A protein surface made largely of β-strands poses a double chemical problem. Its exposed backbone amides and carbonyls need hydrogen-bonding partners in place of water, while the side chains between them, some hydrophobic and some charged, need neighbours of suitable shape and polarity. The spore coat protein U domain-containing protein from Cysteiniphilum presented such a site to a 68-residue minibinder. Every structure and binding outcome described here was computed from models of the two proteins together, and none was measured.

Target sequence: MKAYLFFLLIILHESTVSCSLSLYGGGILTANDLSFGVTENTSIFGYAQINCPEGEGYYLEVKTINGYKFINSLNENIYINYSVKVNGVSIADLTPNQYFLVHTEPADPMGEPTQKNYTATVSFTGLGLNNIPEGGYSDTLYFRISPLN

Starting binder sequence: RERERERERERERARERGEQVAFLDFLAYTFRNKKGKKKKLILLFTPDDPDSPEAKALRAEFERLIAQ

Predicted starting complex, target first:
């Protein structure tokens, strides 16, 4: 005999108990060299830590809002170029507000928990700083992880 | 203020796709020394919670340095 039971059990527990992303670091870098055009100022500013309880694979992507420019708070046409590396990987696409893939992490074949750190460095030259108005400049860097599937 | 709203929208978009996002602010300040001859740049970067004691301390030191 066939049972009549017709249950649609949709468990909305789609929350990824998957990877977590944390940024660690912070600091202040001072560049004093008036020959900024030839002197590169480089600092490790932190690292992204990714914990995957089941060794999940992921894409790691980065973007900045301004496209790797510190933009003047009063005039967006005034800016300072800079660059970022993530685990030594240069960002090849500097389009503002567009994610660039820096790493693909395959799933652990045994499904064991994983933890990975991604060192982030900032570099800039002072090219044109003598002609740059005094004042504040800013940008925001985003890290994103997303599932492989 | 507009930055904060964009960050929240970015977090919400990521949640909808099963993604996670973290961000870090870069604040740079350029100024000349008192003689007006040498230009300096001070870069602050804060990846932590902006309301944390550590982030507040970094911002206070940043403000002290740019006020020289």
């Amino acid at each position: 005999m066939k049972a009549y039971l017709f249950f649609l059990l949709i468990i909305l527990h789609e929350s990824t108990v998957s990877c977590s992303l944390s940024l660690y670091g912070g600091g202040i870098l001072t560049a004093n060299d008036l020959s900024f055009g030839v002197t590169e100022n480089t600092s490790i500013f932190g690292y992204a830590q990714i914990n995957c309880p089941e060794g999940e694979g992921y894409y790691l992507e980065v973007k900045t809002i301004n496209g790797y420019k510190f933009i003047n708070s009063l005039n967006e046409n005034i800016y300072i170029n800079y660059s970022v590396k993530v685990n030594g990987v240069s960002i090849a696409d500097l389009t503002p507000n567009q994610y660039f893939l820096v790493h693909t992490e395959p799933a652990d074949p045994m499904g064991e928990p994983t933890q990975k750190n991604y060192t982030a460095t900032v570099s800039f030259t002072g090219l044109g700083l003598n002609n740059i108005p005094e004042g504040g400049y800013s940008d925001t860097l985003y890290f994103r992880i997303s599932p492989l599937n | 203020r507009e930055r904060e709203r964009e960050r929240e929208r970015e977090r919400e978009r990521a949640r909808e796709r099963g993604e996670q996002v973290a961000f870090l602010d870069f604040l740079a300040y350029t100024f000349r020394n008192k003689k007006g001859k040498k230009k300096k740049l001070i870069l602050l970067f804060t990846p932590d919670d902006p309301d944390s004691p550590e982030a507040k301390a970094l911002r206070a030191e940043f403000e002290r340095l740019i006020a020289q």

The binder comprised two strands flanked by two helices. Its first strand paired with the target backbone from Gly135 to Ile145, and its second with the stretch from Gly27 to Ala31. Replacements are always in the binder, and each mutant was made from, and compared with, the best design so far.

The first mutant combined p.Lys38Leu, p.Leu43Met and p.Phe62Met. Loop residue Lys38 had rested on target Leu34, and helical Phe62 had grazed target Ile28. Leu43, in the second strand, had paired with target Leu29 and packed against it, Phe70 and Val122. The result was a large predicted loss. No reliable binding arrangement emerged, so the damage could not be traced to any one replacement.

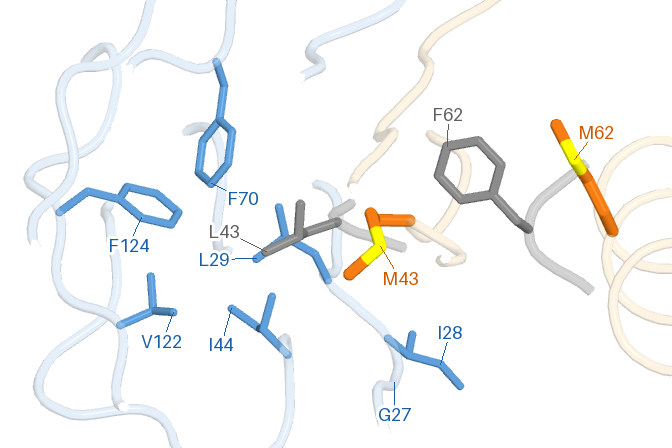
The sites of p.Leu43Met and p.Phe62Met near target Ile28, Leu29, Phe70 and Val122, with old side chains gray, new ones orange and target residues blue. In every panel, a dashed line is a polar contact in that particular model; only those that persist from model to model count as bonds in the text.

In the mutant carrying p.Tyr29Phe, p.Lys40Leu and p.Pro47Val, all the altered positions lay in strands. Tyr29 had covered target Gly135 and Gly136, Lys40 had touched target Asn32, and Pro47 had met target Gly25. The combination was predicted to be tolerated, without advantage, and was not retained. Phe29 and Leu40 kept their predecessors' partners, while Val47 met target Leu23 instead. Neither the tyrosine hydroxyl nor the lysine charge appeared essential.

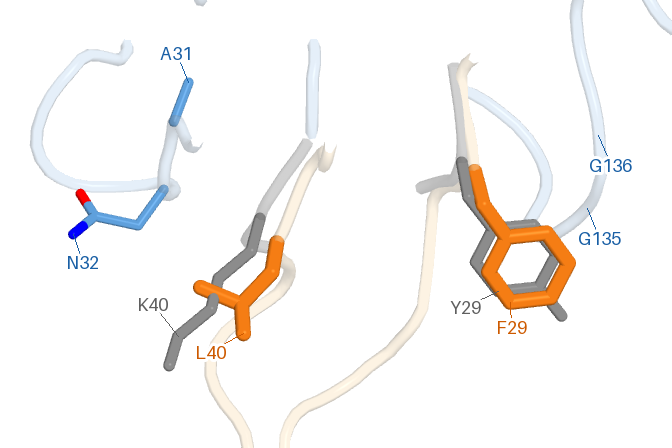
Replacements p.Lys40Leu and p.Tyr29Phe beside target Ala31, Asn32, Gly135 and Gly136.

Another mutant joined p.Glu10Phe and p.Leu65Phe to p.Leu43Met. Glu10, in the first helix, had formed a salt bridge with target Lys63, hydrogen-bonded to Tyr99 and packed against Tyr142. Leu65, in the second helix, had leaned on target Ile28, and Leu43 had occupied its hydrophobic patch. The modelled interface deteriorated. Phe10 kept only Tyr142, and Phe65 stayed on Ile28. Met43 retained backbone pairing and Phe70 but exchanged packing on Leu29 and Val122 for Phe124. Both mutants containing Met43 fared poorly, suggesting that branched leucine fitted better, although neither isolated it.

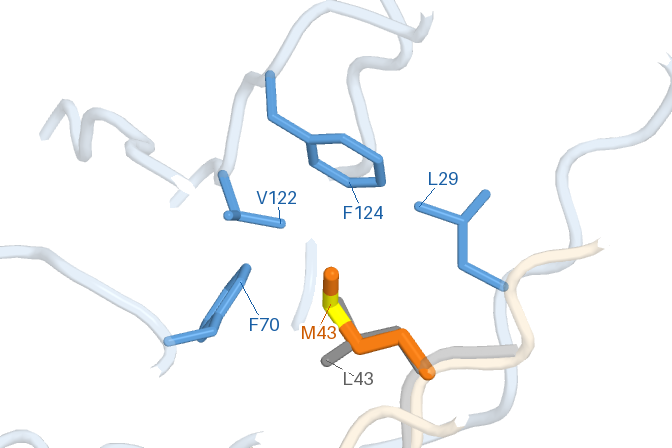
The p.Leu43Met site among target Leu29, Phe70, Val122 and Phe124.

The single replacement p.Phe31His altered a first-strand residue that had only brushed target Glu134. Expected affinity was essentially unchanged, and the starting design remained the reference. His31 was just as peripheral, which probably explained the indifference, although neighbouring binder Arg32 lost its salt bridge to Glu134.

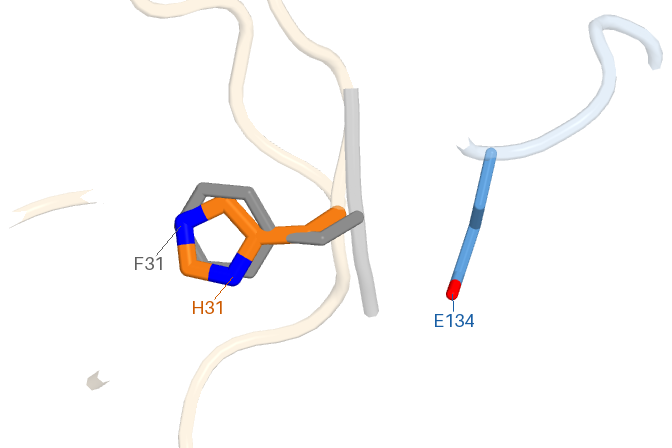
Replacement p.Phe31His beside target Glu134.

The p.Glu10Phe replacement returned alongside p.Arg3Tyr and p.Lys38Arg. Besides Glu10's polar bonds to target Lys63 and Tyr99, this involved helical Arg3's hydrogen bond to target Ser138 and Lys38's contact with target Leu34. There was neither a predicted gain nor a predicted loss, and the mutant was set aside. Tyr3 found no stable partner, Phe10 again kept only Tyr142, and Arg38 formed a salt bridge with target Asp33. The helix's lost polar bonds were apparently dispensable, or else offset by the new ion pair.

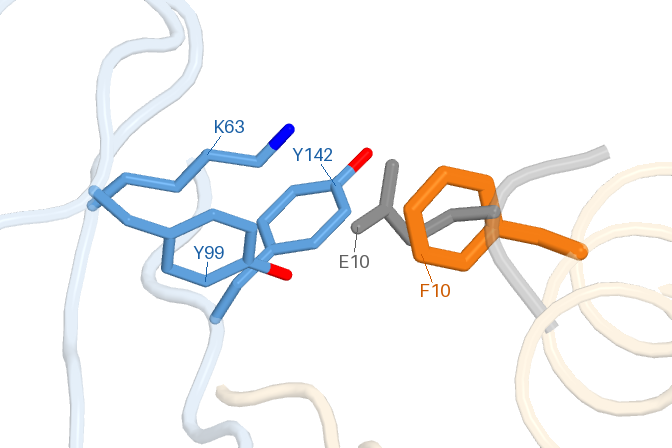
The p.Glu10Phe site with target Lys63, Tyr99 and Tyr142.

With p.Leu44Arg, a charge entered the second strand where leucine had made only glancing contact with target Gly27 and Ile28. This replacement alone was predicted to be severely damaging. Arg44 packed on Ile28, and the few shifts elsewhere did not explain so large an effect. Leucine may have supported the binder's own fold, or the charge may have been poorly accommodated beside a hydrophobic side chain.

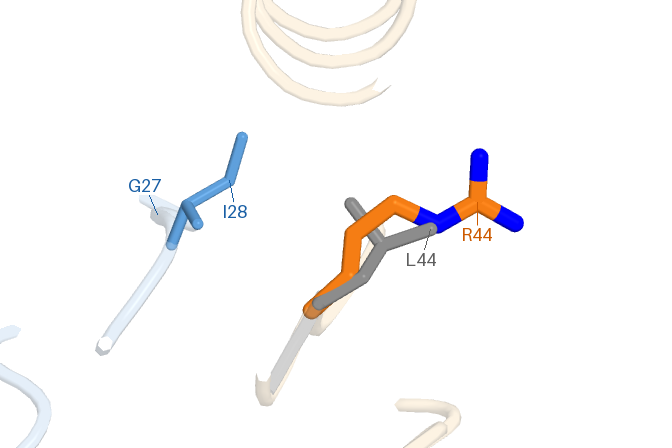
Replacement p.Leu44Arg next to target Gly27 and Ile28.

The following mutant contained p.Glu19Tyr, p.Pro47Phe and p.Phe62Gly. Glu19, in the loop before the first strand, had formed a salt bridge with target Arg144 and touched Ser146. Pro47 had lain on target Gly25, and Phe62 at the fringe of target Ile28. Together the replacements were predicted to destabilize the complex greatly. Tyr19 reached target Pro147 and Phe47 spread across target Tyr24 to Gly26, but the salt bridge disappeared. Its loss may have contributed, as may Gly62, since glycine weakens helices and leaves space where a ring had been.

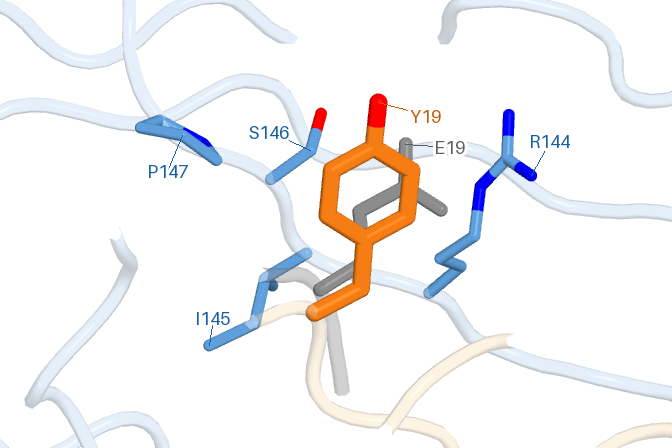
The p.Glu19Tyr site along target Arg144, Ile145, Ser146 and Pro147.

Both strands were altered by p.Ala28Glu, p.Ile42Val and p.Phe45Met. Ala28 had paired with the backbone of target Tyr137 and packed on Phe70, whereas Ile42 had skimmed target Ile28 to Thr30. Binder Phe45 had paired with target Gly27 and contacted Gly26, Ile28 and the target's own Phe45. The mutant was expected to reduce affinity sharply, and the model could not place it with confidence. A carboxylate directed toward an aromatic surface was a plausible, unproven cause.

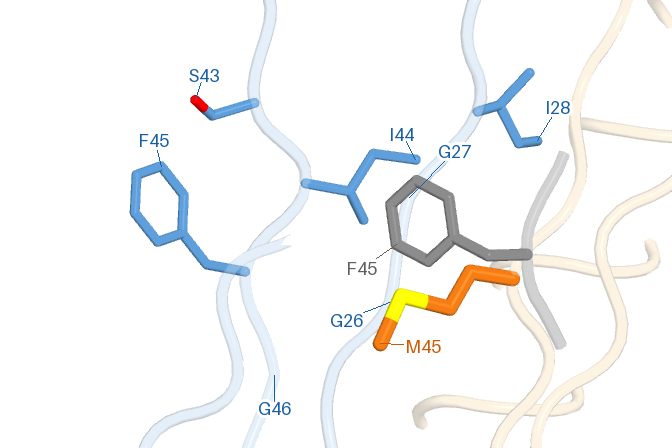
Replacement p.Phe45Met near target Gly26, Gly27, Ile28, Ile44 and Phe45.

Next came p.Gln20Met, p.Phe26Glu and p.Leu41Ile. In the first strand, Gln20 had paired with target Ile145 and hydrogen-bonded to the backbone of Cys19 and Leu21, while Phe26 had nestled among target Phe45, Phe70, Tyr82 and Leu141. In the second, Leu41 had paired with target Ala31 and packed on Phe124 and Leu129. A large predicted loss followed, with no dependable model of the complex. Burying Glu26 among hydrophobic residues would probably have been costly, but the other replacements could also have contributed.

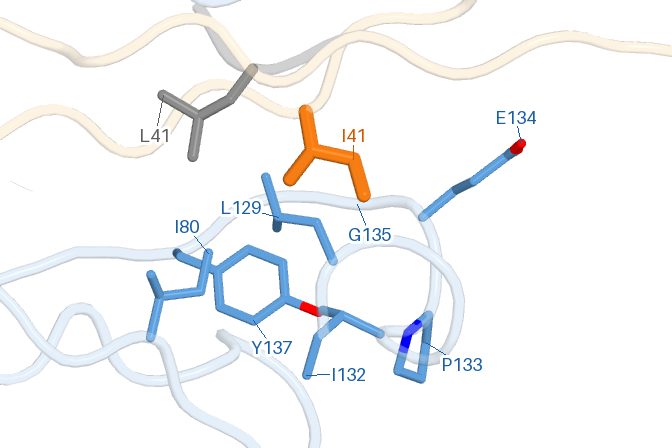
The p.Leu41Ile mutant superimposed on the earlier design's pose, with target Ile80, Leu129, Ile132 and Tyr137.

The lone replacement p.Thr30Ile removed a first-strand hydroxyl from a residue that had hydrogen-bonded to the backbone of target Pro133 and Gly135. It was predicted to be advantageous, and this mutant became the best design so far. Ile30 preserved backbone pairing with Gly135 and packed against target Ile132, Glu134 and Tyr137. Isoleucine shares threonine's strand-favoring β-branch, and its added hydrophobic burial apparently outweighed the lost side-chain hydrogen bonds.

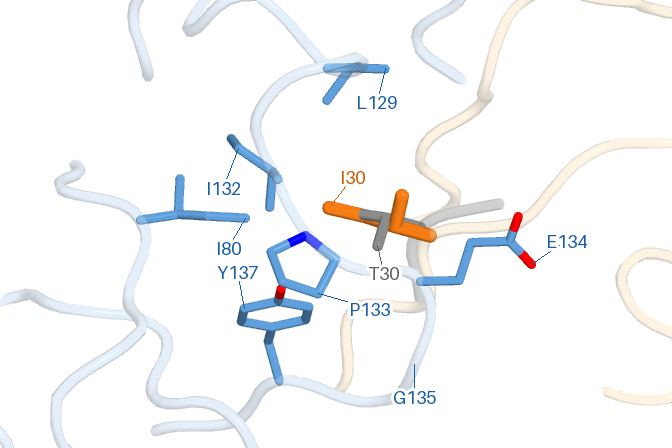
Replacement p.Thr30Ile amid target Ile132, Pro133, Glu134, Gly135 and Tyr137.

On this Ile30 background, p.Gln20Glu, p.Asp25Ala and p.Pro47Ala were introduced together. Gln20 had bonded to the backbone of target Cys19 and Leu21, first-strand Asp25 had bonded to target Thr140, and Pro47 now lay only loosely against target Gly25 and Gly26. The modelled interface deteriorated markedly. Glu20 still paired with Ile145, and Ala47 touched target Leu23, but the side-chain hydrogen bonds at positions 20 and 25 vanished. Glutamate cannot donate hydrogen bonds as glutamine does, and alanine has no polar side chain, so both may have contributed.

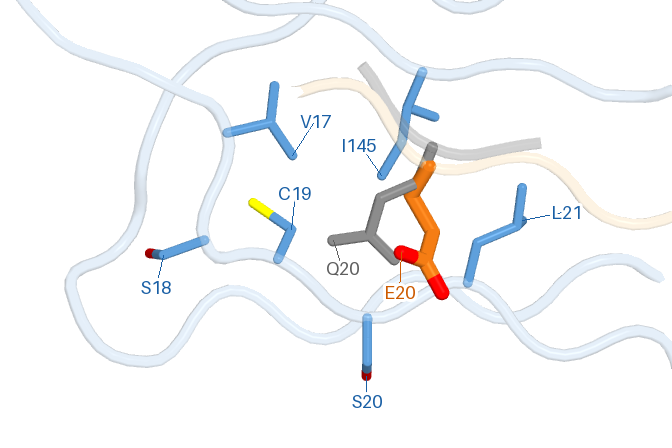
The p.Gln20Glu site with target Cys19, Ser20, Leu21 and Ile145.

A further mutant comprised p.Gln20Asn, p.Ile30Ala and p.Phe45Leu. Gln20 had held the same backbone partners, Ile30 had packed on target Ile132, Glu134 and Tyr137, and binder Phe45 had covered target Gly26 to Ile28 and Ile44. These replacements were expected to reduce affinity. Backbone pairing survived throughout, and Asn20 kept the bond to Cys19, though not that to Leu21. Ala30 lost its side-chain packing, and Leu45 packed only on Gly26 and Ile44, suggesting that the smaller side chains left the site underfilled.

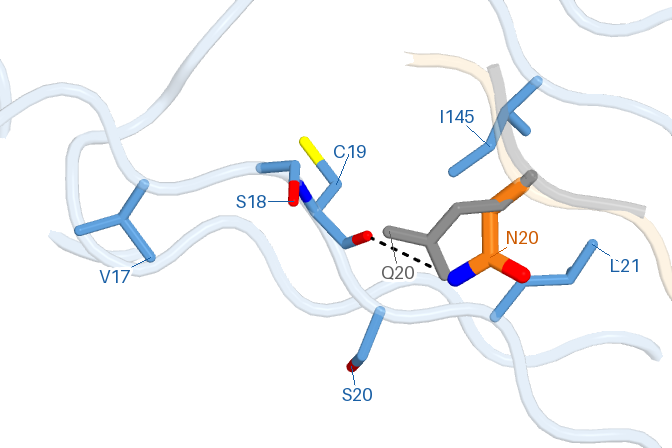
Replacement p.Gln20Asn near target Cys19, Ser20, Leu21 and Ile145.

The combination of p.Ala28Tyr, p.Ile42Val and p.Leu65Ile involved Ala28's backbone pairing with target Tyr137, Ile42's faint contact with target Ile28 to Thr30, and Leu65's packing on target Ile28. It was predicted to be highly damaging. Tyr28 reached target Phe70, Ile80, Phe124 and Tyr137, while Ile65 drew away from Ile28. Val42 took up backbone pairing with target Leu29, previously the role of binder Leu43, and binder Lys39 lost its hold on target Leu129. The bulky tyrosine may have pushed the second strand out of register despite making new contacts itself.

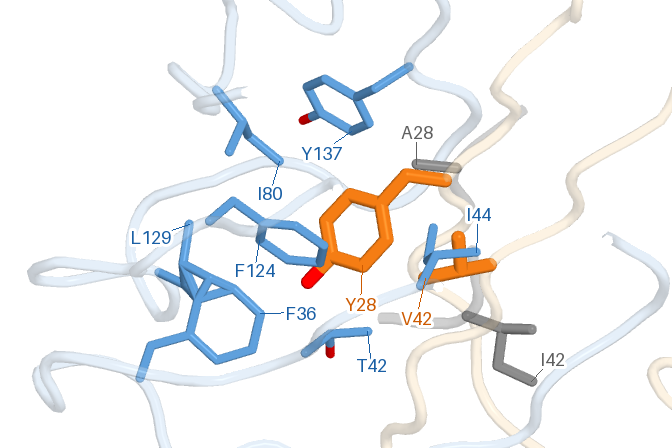
Replacements p.Ala28Tyr and p.Ile42Val with target Ile44, Ile80, Phe124, Leu129 and Tyr137.

The first strand alone received p.Gln20Met, p.Leu24Trp and p.Tyr29Asn. Gln20 had bonded to target Cys19 and Leu21, Leu24 had paired with target Leu141 and packed on target Phe45, and Tyr29 had lain over target Gly135 and Gly136. The predicted loss was large, and no convincing complex was obtained. Crowding by tryptophan, removal of the glutamine amide and loss of the ring over the glycines were all possible explanations.

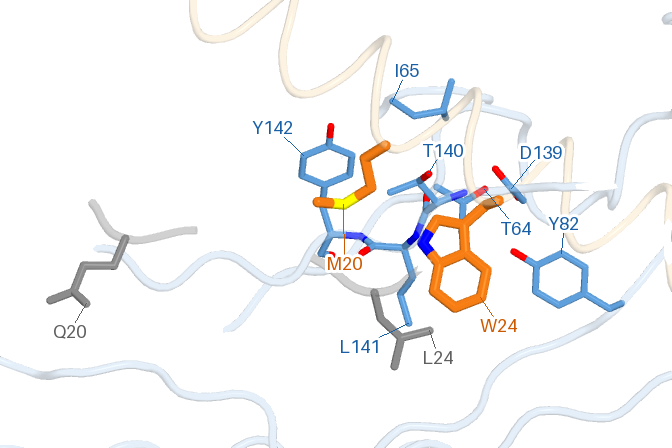
The mutant bearing p.Gln20Met and p.Leu24Trp overlaid on the earlier design's pose, with target Tyr82, Thr140, Leu141 and Tyr142.

In another mutant, p.Glu19Trp and p.Lys40His accompanied p.Leu41Ile. Glu19 had made its salt bridge with target Arg144, Lys40 had lain loosely near target Asn32, and Leu41 had packed on target Leu34, Phe124 and Leu129. The set was predicted to destabilize the complex severely, leaving its arrangement uncertain. Both aromatic replacements of Glu19, and both appearances of Ile41, thus coincided with large predicted losses, although none was examined alone.

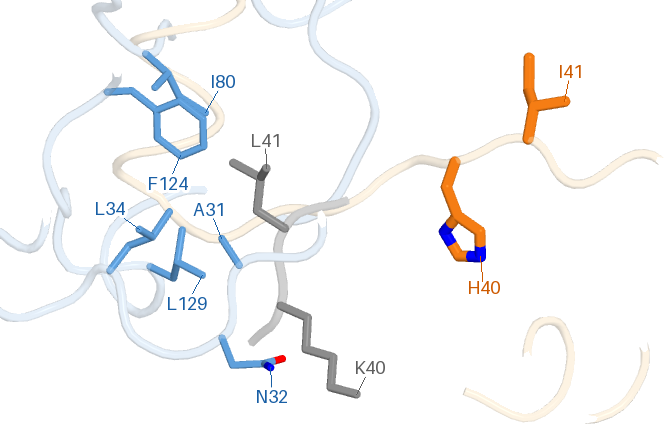
Replacements p.Leu41Ile and p.Lys40His laid over the earlier design's pose, beside target Ala31, Asn32, Leu34, Phe124 and Leu129.

The replacements p.Phe26Met, p.Leu27Asp and p.Ile42Val were then combined. Phe26 had paired with target Asp139 and packed on Phe70, Tyr82, Val122 and Leu141. Neighbouring Leu27 had scarcely reached target Tyr137 and Ser138, and Ile42 had remained marginal. The modelled interface improved, and all three joined Ile30 in the best design so far. Met26 gave up Val122 but added packing on Asp139 and Thr140, while Asp27 and Val42 stayed peripheral. Flexible methionine may have fitted the hydrophobic pocket more comfortably, but credit belonged only to the set. Val42 was evidently not enough by itself to explain the earlier losses it had accompanied.

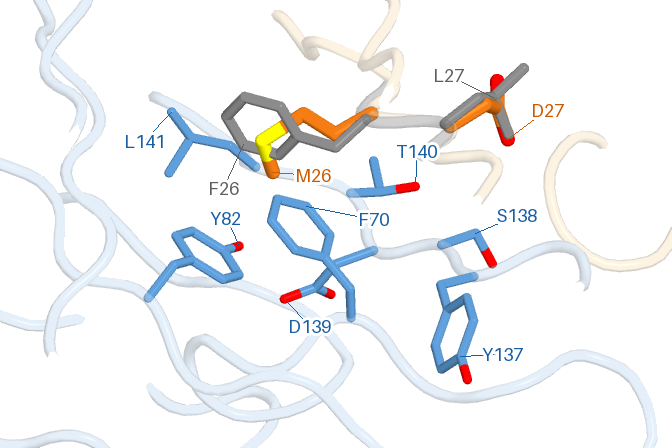
Replacements p.Phe26Met and p.Leu27Asp with target Phe70, Tyr82 and Tyr137 to Leu141.

From this design, p.Leu41Tyr enlarged a residue that had paired with target Ala31 and packed against it, Phe124 and Leu129. The replacement was expected to reduce affinity and was not kept. Tyr41 retained those contacts and added target Leu34, while binder Pro47 lost its packing on target Gly26. The contacts offered no clear explanation, although a rigid ring bearing a hydroxyl may have suited this hydrophobic space less well than leucine.

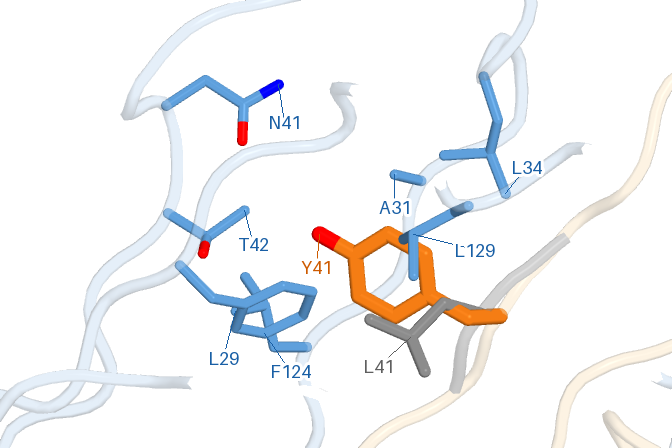
The p.Leu41Tyr site among target Ala31, Leu34, Phe124 and Leu129.

The best design overall therefore carried p.Phe26Met, p.Leu27Asp, p.Thr30Ile and p.Ile42Val. It represented a large predicted gain over the starting binder, and its interface was modelled with confidence.

Final binder sequence: RERERERERERERARERGEQVAFLDMDAYIFRNKKGKKKKLVLLFTPDDPDSPEAKALRAEFERLIAQ

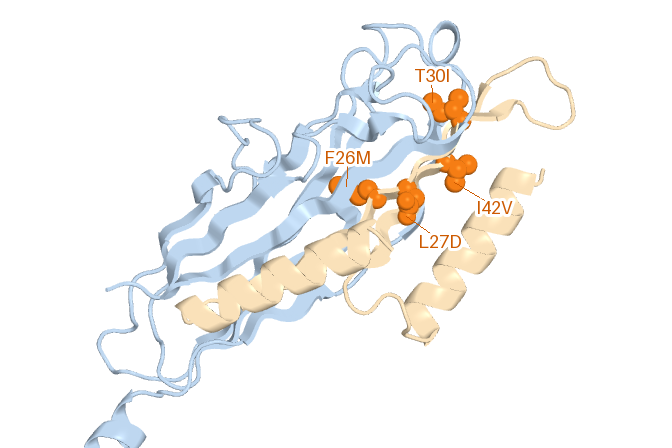
The whole final complex, with the target pale blue, the binder pale orange and side chains differing from the start shown as orange spheres.

For this target, the predictions favored two binder strands paired in register with its backbone, through positions 20 to 30 and 39 to 45, and carrying hydrophobic side chains of well-matched size. The clearest preference was for isoleucine at position 30, against target Ile132 and Tyr137. Leucine at 41 was preferred to tyrosine, and leucine at 44 strongly to arginine. Evidence from combined replacements, which was less direct, supported leucine at 24 and 43, methionine or phenylalanine at 26, small alanine at 28 and aromatic rings at 29 and 45. It also supported polar partners at the edge of the site: binder Glu19 for target Arg144, Gln20 for the backbone near target Cys19, and Asp25 for target Thr140. Positions 3, 10, 31 and 40 appeared more permissive. The models argued against charge at 26, 28 or 44, glycine at helical position 62, and extra bulk at 24, 28 or 41, since touching more of the target did not by itself bring a predicted gain.